Target, a DUF7674 domain-containing protein from an Acidobacteriota bacterium: MRGAARLKLDENQMITQSQVMPLLLDACPGFQPVWQEHLAWWKGEEPGAFNDAAEFARYLVESYERGETHEFTAAFAAVEKTLIEGDEEARGLVTIGVIEALQTVASHSCGAHVFIQWPGPTSRVAWAQIEKLWQGKRSLMDVIRSERHHLERKIP

Starting nanobody (VHH): QVQLQESGGGLVQAGGSLRLSCAASGTDFSLLSNGWYRQAPGKEREFVAAIFPFGFTNYADSVKGRFTISRDNAKNTVYLQMNSLKPEDTAVYYCAVGIQSLEGVSAYDYWGQGTQVTVSS

Backbone model:
Amino acid sequence: MRGAARLKLDENQMITQSQVMPLLLDACPGFQPVWQEHLAWWKGEEPGAFNDAAEFARYLVESYERGETHEFTAAFAAVEKTLIEGDEEARGLVTIGVIEALQTVASHSCGAHVFIQWPGPTSRVAWAQIEKLWQGKRSLMDVIRSERHHLERKIP
Amino acid sequence: QVQLQESGGGLVQAGGSLRLSCAASGTDFSLLSNGWYRQAPGKEREFVAAIFPFGFTNYADSVKGRFTISRDNAKNTVYLQMNSLKPEDTAVYYCAVGIQSLEGVSAYDYWGQGTQVTVSS
């Protein structure tokens, strides 16, 4: 029993989904005002953990674009820790909610490739898996983009 | 063109079970985020469950432990197994799919037409 707890972490000691955002906020004090604006936008309703994580991903991209990367080592260390020590819901949140979202947001501006230097070893494996996912999503992304262009052309 | 078709709804006694299906055409479900939402008369559409790429799942607190979302990639179909049904579960259930893994009705790009679930006391 003790060996299993040390190998897998006791359920009482695993990072839960609700603990992820506090860890990211601790890693990135600069995110705090953006976080407060995000909560205010939702007018006291719960945004949802994945919507919260997407706001963090946008924060990282915007910080990079301003040349402000001093928090990134701590940010990706928190992501890596969650992949290692998290329960299934927490691991899903950082894999899909943070890493996938980061690739999505960055693809519209600086490109996801700029972030490859910060992810730890476990995060790099997840990063590569999601890159393969985007290859399969490309045709659907093109359809959505084309429909958006059609609407924009109708509004001169 | 992505199209979603829900099935498996119906009338069931409280404590019973139903399995909803959402079959997709025009896309590969394994690449996307799939959600189930429900809407009871006079209420807003509410989140029930989601399955994400790599099999990660999320559930509304009101259904956790009673409902299970799963995906059969070979059939390009997502399922919602609903056990221990209560009258409060009575609603039209909608399947939705989104290319981005976000939450809320606005997060989904395509929706099915819905299937009615009625739980009698």

Residues are numbered sequentially along each chain, without an antibody numbering scheme. All structures and outcomes here are computed, and none is measured.

The site on the target is mostly helical. It comprises the stretch from Pro47 to Ala54, which begins in a loop, a segment from Glu88 to Glu100, and the region from Gln129 to Glu147. The starting nanobody places CDR1 against target Leu133, Gly136 and Leu140, and CDR2 against a largely hydrophobic surface around target Phe50, Ile96 and Ile130. CDR3 reaches both the Phe50 stretch and the helix carrying Leu140, while framework Lys64 forms a salt bridge with target Glu89. Each mutant is made from, and compared with, the best design so far, called the parent.

## Mutant 1: E103W

E103W scores about level with the parent, which is retained. In CDR3, Glu103 packs against target Gly48 and Phe50, hydrogen bonds to the backbone of Ala49 and Phe50, and bonds to Asn51 through its own backbone. Tryptophan gives up these bonds and rests on target Phe50 and Asn51. Nearby, binder Ser101 gains a backbone hydrogen bond to target Glu100 and binder Leu102 meets target Ala101, although binder Pro53 leaves target Ile96. The new contacts may roughly offset the lost ones.

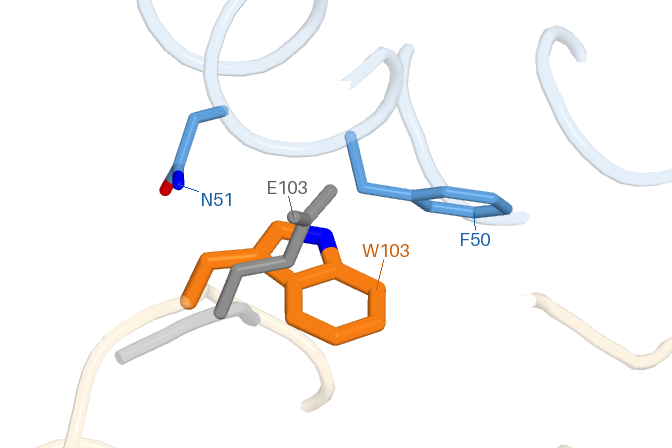
E103W beside target Phe50 and Asn51, with the parent overlaid on the mutant pose; the old side chain is gray, the new one orange and target residues blue. Each close-up shows one of several predicted models, with close polar atoms joined by dashes; the text counts only contacts that most of the models share.

## Mutant 2: Q100G+A107G

Q100G+A107G scores far below the parent and cannot be placed reliably on the target. Neither CDR3 residue has much direct contact to lose: Gln100 only grazes target Thr104, and Ala107 makes no consistent contact. The added glycines may instead loosen the loop that presents the neighboring contact residues.

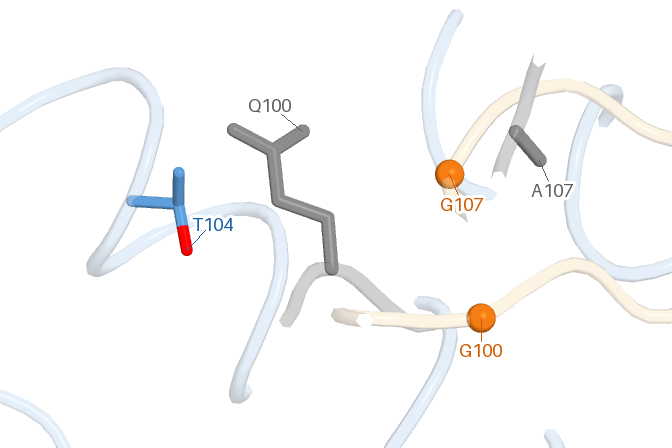
Q100G+A107G near target Thr104, with the mutant overlaid on the parent pose.

## Mutant 3: I99M+E103D

I99M+E103D is computed to be unfavorable, and its pose is uncertain. In the parent, CDR3 Ile99 lies against target Leu140, Met141 and Ile144, and its backbone hydrogen bonds to Lys137. Methionine is hydrophobic too, but unbranched and more flexible. Aspartate keeps the charge of binder Glu103 with a shorter reach toward the target backbone. Either change could be responsible.

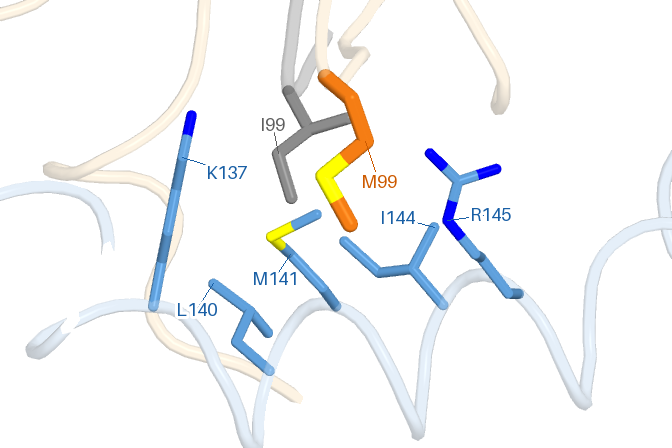
I99M with target Lys137, Leu140, Met141, Ile144 and Arg145.

## Mutant 4: F52W+E103Y

F52W+E103Y scores below the parent. In CDR2, Trp52 keeps the contacts that phenylalanine makes with target Phe50 and Ile96, but the adjacent Pro53 loses its hold on Ile96. Binder Tyr103 only brushes target Asn51, Ala54, Arg58 and Val105, with none of the glutamate's hydrogen bonds. Losing those bonds without gaining firm packing is a plausible cause, though the bulkier ring at position 52 may also contribute.

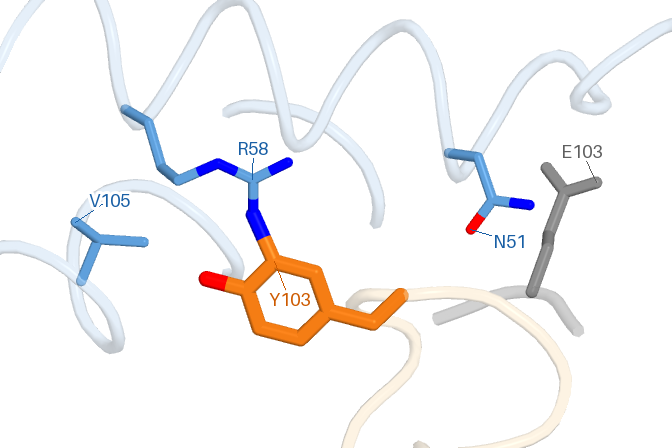
E103Y near target Asn51, Arg58 and Val105, with the parent overlaid on the mutant pose.

## Mutant 5: F52W+F54G

With F52W+F54G, the mutant falls far below the parent and yields no dependable pose. The parent's CDR2 Phe54 covers target Ile96, Gln129 and Ile130, and glycine leaves no side chain to fill that space. Because the preceding mutant retains a pose with Trp52, removal of the ring at position 54 is the likelier cause, but it is not tested alone.

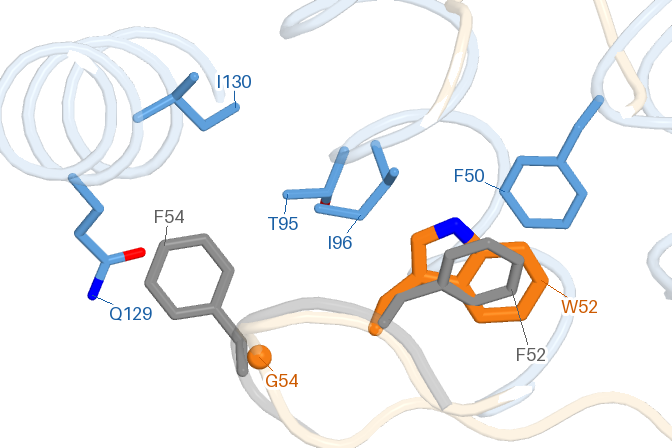
F52W+F54G against target Phe50, Thr95, Ile96, Gln129 and Ile130, with the mutant overlaid on the parent pose.

## Mutant 6: L31M+I99Q

L31M+I99Q is computed to be strongly unfavorable, with no well-defined placement on the target. In the parent, CDR1 Leu31 touches target Leu133 and Gly136, and methionine is a fairly conservative replacement. Glutamine at binder position 99 would put a polar amide against target Leu140, Met141 and Ile144. That mismatch may explain the drop, although the effects of the two mutations cannot be separated.

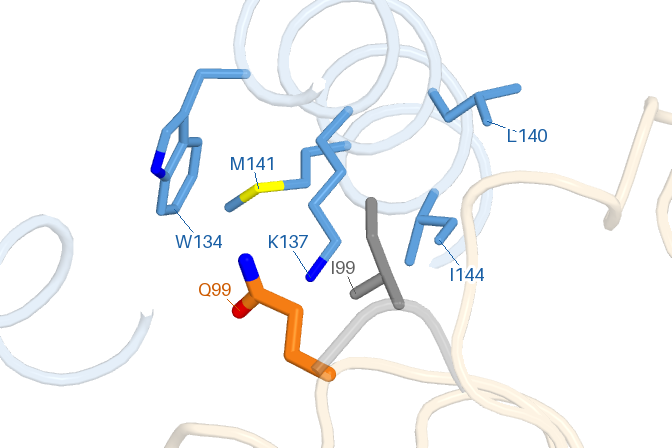
I99Q with target Trp134, Lys137, Leu140, Met141 and Ile144.

## Mutant 7: G104K

G104K scores above the parent and is carried forward. Gly104 in CDR3 has no persistent contact with the target, and the lysine comes close to target Arg58, which carries the same charge. The contacts therefore do not explain the gain. One possibility is that replacing glycine steadies the loop beside binder Glu103.

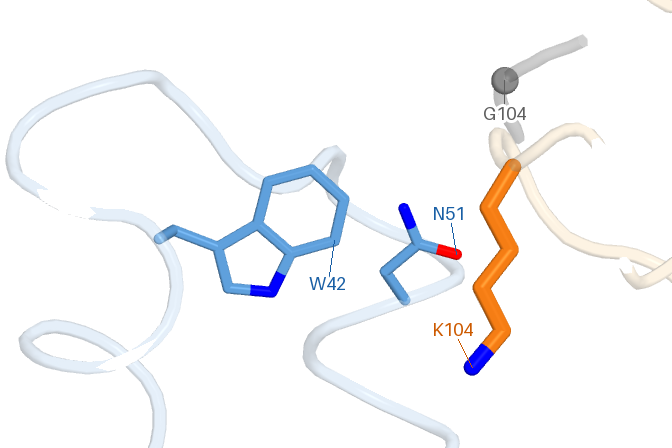
G104K near target Trp42 and Asn51.

## Mutant 8: F52H

F52H scores far below the new parent. Binder His52 still meets target Ile96 and adds a hydrogen bond to target Glu100, but it no longer reaches target Phe50. Other contacts go with it: binder Phe54 leaves target Ile96, and binder Glu103 loses both its packing on target Gly48 and its bond to the Ala49 backbone. This single mutation suggests that a smaller, more polar ring cannot span Phe50 and Ile96, and that a hydrogen bond is poor compensation.

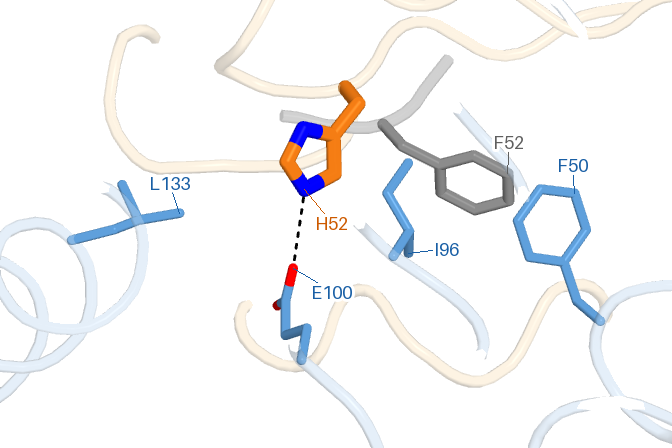
F52H with target Phe50, Ile96, Glu100 and Leu133.

## Mutant 9: L31R

L31R is computed to be highly unfavorable. Binder Arg31 touches target Leu133 and Gly136 just as leucine does. Elsewhere, binder Ile99 gains packing on target Lys137, and binder Glu103 loses its backbone bond to target Asn51. These modest differences hardly account for so large a drop. A positive charge close to target Lys137 is a possible cause.

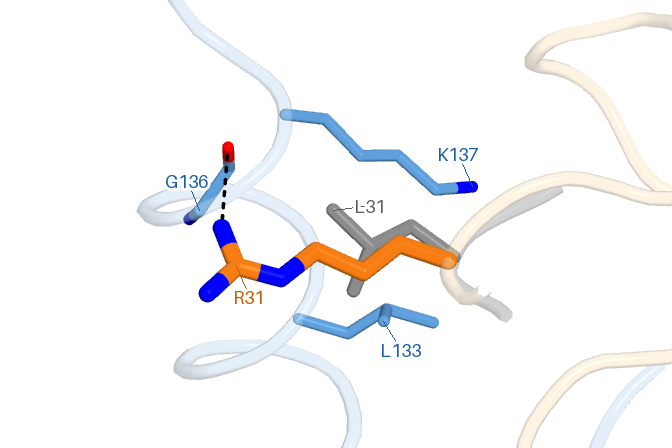
L31R with target Leu133, Gly136 and Lys137.

## Mutant 10: F56R+L102P

F56R+L102P scores well below the parent, and its position on the target is unresolved. The parent's CDR2 Phe56 lies across target Glu88, Gly92, Thr95 and Ile96, where the missing side chain of glycine leaves room for a flat ring. Arginine may fit this surface poorly despite the nearby acid. CDR3 Leu102 has only glancing contact with target Phe50, Asn51 and Ala54, but proline would constrain the backbone immediately before binder Glu103. Either could disrupt the fit.

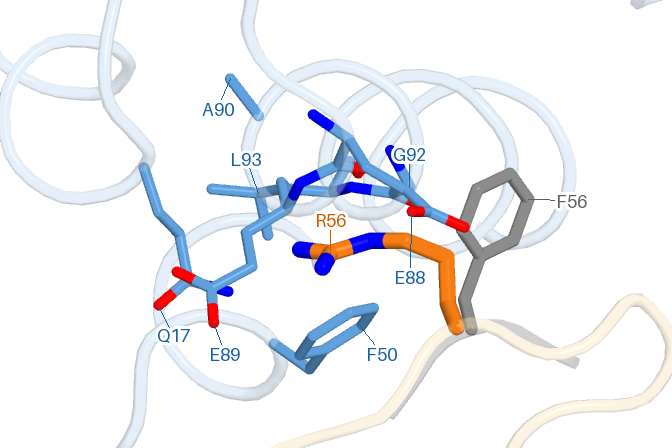
F56R near target Phe50, Glu88, Glu89 and Gly92, with the mutant overlaid on the parent pose.

## Mutant 11: L32M+N58E

L32M+N58E is also computed to be strongly unfavorable and gives no trustworthy pose. In the parent, CDR1 Leu32 rests on target Lys137 and Leu140, while CDR2 Asn58 hydrogen bonds to target Gln17 and touches Phe50. Methionine changes the shape of the first contact, and glutamate brings extra length and a negative charge to the second. The result does not distinguish between them.

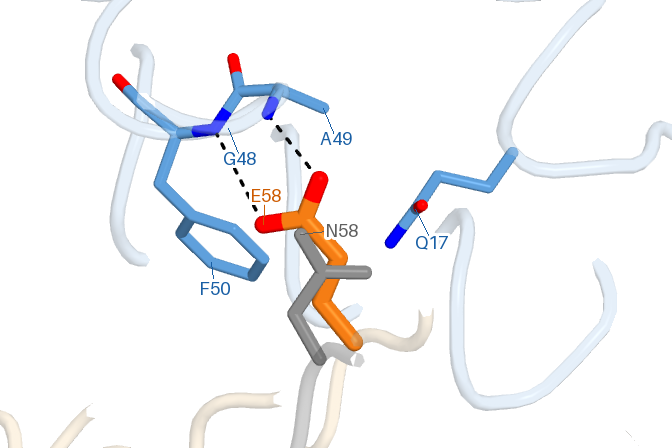
N58E with target Gln17, Gly48, Ala49 and Phe50.

## Mutant 12: F52M+E103K

For F52M+E103K, the outcome is far below the parent, again without a reliable pose. Methionine removes the binder's aromatic ring from target Phe50 and Ile96. Binder Glu103 hydrogen bonds in this parent to the backbone of target Ala49, Phe50 and Asn51, as suits a carboxylate facing amide NH groups, and a lysine side chain cannot accept such bonds. Both mutations alter the surroundings of Phe50, so their costs may compound.

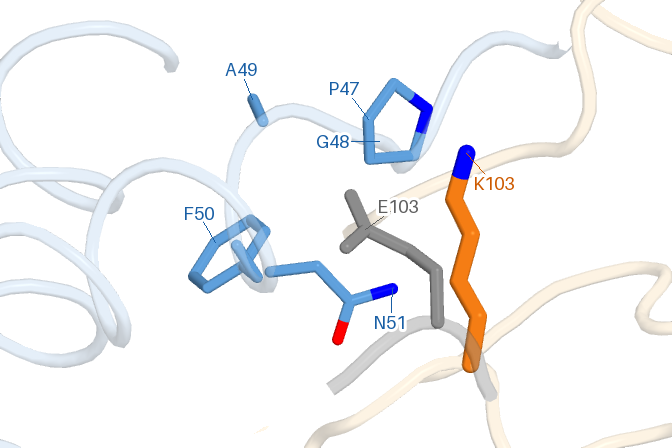
E103K beside the target stretch from Pro47 to Asn51.

## Mutant 13: F54M+S101K

F54M+S101K scores far below the parent, and the nanobody shifts on the target. CDR3 Lys101 replaces the serine's hydrogen bond to target Glu100 with a salt bridge, packs against target Ala54 and Ala101, and bonds through its backbone to target Arg58. Binder Met54 touches target Thr95 and Gln129 but gives up Ile96 and Ile130.

Binder Val105 gains contact with target Trp41, whereas binder Phe56, Ile99 and Glu103 lose contacts with target Ile96, Lys137 and Gly48, respectively. The new salt bridge apparently cannot make up for this wider disturbance, which either mutation might cause.

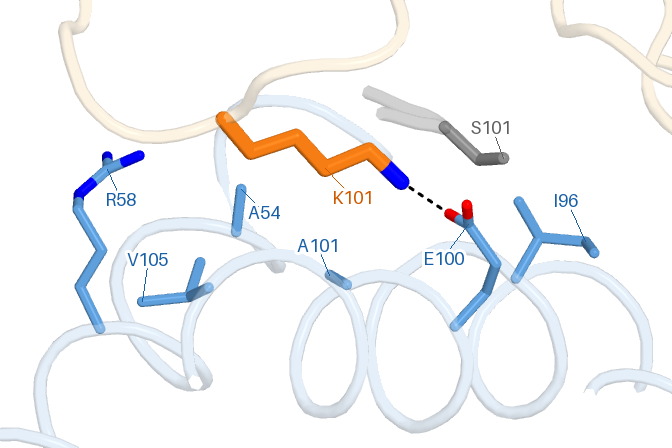
S101K with target Ala54, Arg58, Glu100 and Ala101, with the parent overlaid on the mutant pose.

## Mutant 14: F29I+L31E

F29I+L31E is computed to be favorable and becomes the parent, with G104K retained. Neither phenylalanine nor isoleucine at CDR1 position 29 makes lasting contact with the target, so any effect there is probably indirect. Binder Glu31 keeps target Leu133 but leaves Gly136, and binder Lys104 now packs against target Asn51. Together with L31R, this suggests that negative charge suits the neighborhood of target Lys137 better than positive charge. No salt bridge from Glu31 is seen, however, and F29I may share the credit.

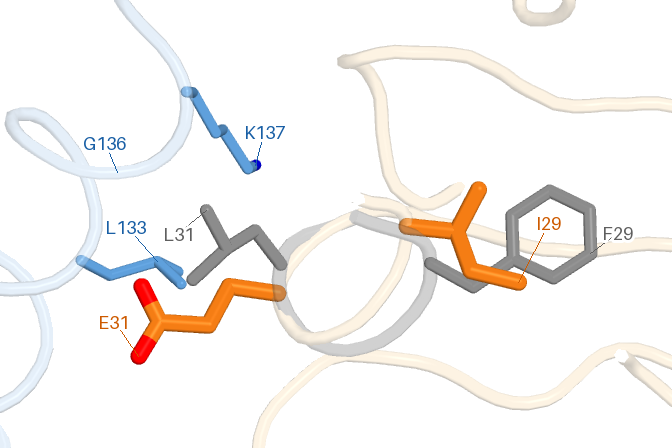
F29I+L31E near target Leu133, Gly136 and Lys137.

## Mutant 15: F52Y+F54L

F52Y+F54L scores above the parent, and both mutations are carried forward. Binder Tyr52 preserves the six-membered aromatic ring and its packing on target Phe50 and Ile96. Binder Leu54 keeps target Gln129 and Ile130, releases Thr95 and Ile96, and picks up Leu133. Meanwhile, binder Pro53 loses target Leu133 and binder Phe56 loses target Arg91. The gain may reflect a better fit of the branched leucine against Ile130 and Leu133, but the tyrosine could equally contribute.

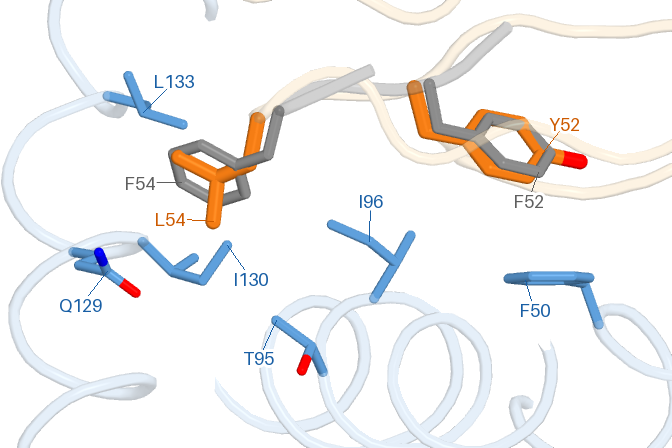
F52Y+F54L with target Phe50, Thr95, Ile96, Gln129, Ile130 and Leu133.

## Mutant 16: E31L+L54F

E31L+L54F, which restores two starting residues, scores below the parent and is not kept. Binder Leu31 regains target Gly136 and adds a backbone hydrogen bond to Lys137, while binder Phe54 returns to target Ile96 at the expense of Ile130 and Leu133. Binder Pro53 and Phe56 recover the contacts they had lost, and binder Asp109 forms a salt bridge with target Arg148.

Against these gains, binder Leu32 leaves target Lys137, and binder Ile99 and Tyr110 both leave target Leu140. Looser packing around Leu140 may underlie the decline. The result supports Glu31 and Leu54 as a pair without showing which matters more.

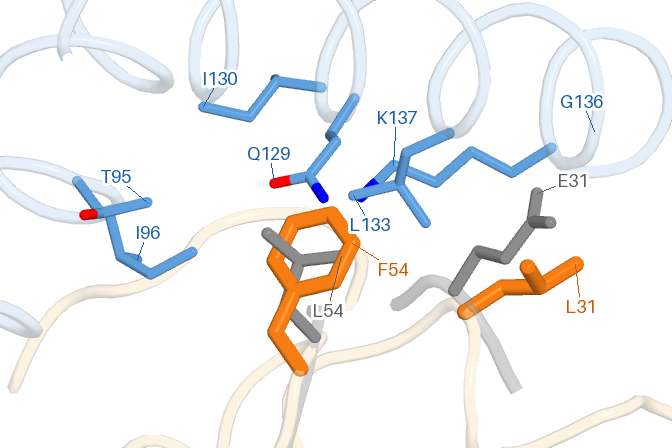
E31L+L54F with target Ile96, Gln129, Ile130, Leu133, Gly136 and Lys137.

## The resulting design

The best design is mutant 15, which carries F29I+L31E+F52Y+F54L+G104K. It scores far above the starting nanobody, and its interface is predicted with confidence.

Final sequence: QVQLQESGGGLVQAGGSLRLSCAASGTDISELSNGWYRQAPGKEREFVAAIYPLGFTNYADSVKGRFTISRDNAKNTVYLQMNSLKPEDTAVYYCAVGIQSLEKVSAYDYWGQGTQVTVSS

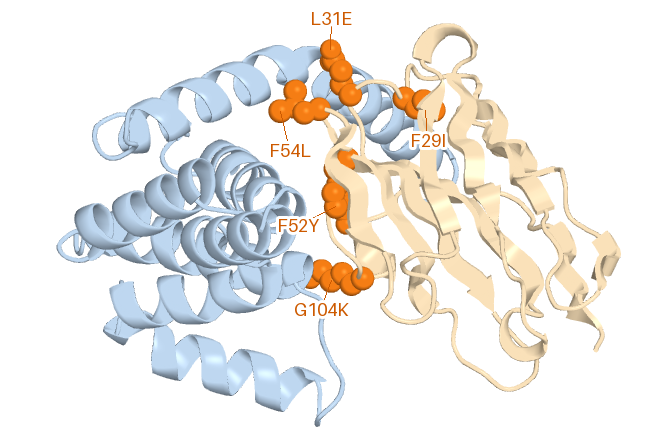
The final complex, with the target in pale blue, the binder in pale orange and the side chains that differ from the start as orange spheres.

## What the predictions favor

The predictions favor a binder that covers two hydrophobic regions of the target. Around target Phe50, Ile96, Ile130 and Leu133, the preferred CDR2 has tyrosine or phenylalanine at position 52, leucine at 54 alongside Tyr52, and Phe56 lying over target Gly92 and Thr95. Along the target helix from Lys137 to Glu147, binder Leu32, Ile99 and Tyr110 converge on Leu140, and Tyr110 hydrogen bonds to Glu147.

Polar contacts complete the modelled interface. Binder Glu103 bonds to the target backbone from Ala49 to Asn51, although tryptophan scores similarly in the starting design. A small Ser101 bonds to target Glu100, and framework Lys64 pairs with target Glu89. Lysine is favored over glycine at binder position 104, as is Glu31 in combination with Ile29.

The clearest substitutions to avoid are histidine at binder position 52 and arginine at 31, each strongly unfavorable alone. Paired mutations also argue, less directly, against adding glycine or proline to CDR3, replacing Ile99, removing the side chain at 54, or placing a positive charge at 56, 101 or 103. Throughout, an added hydrogen bond or salt bridge is not enough to improve predicted binding when the existing hydrophobic packing is disturbed.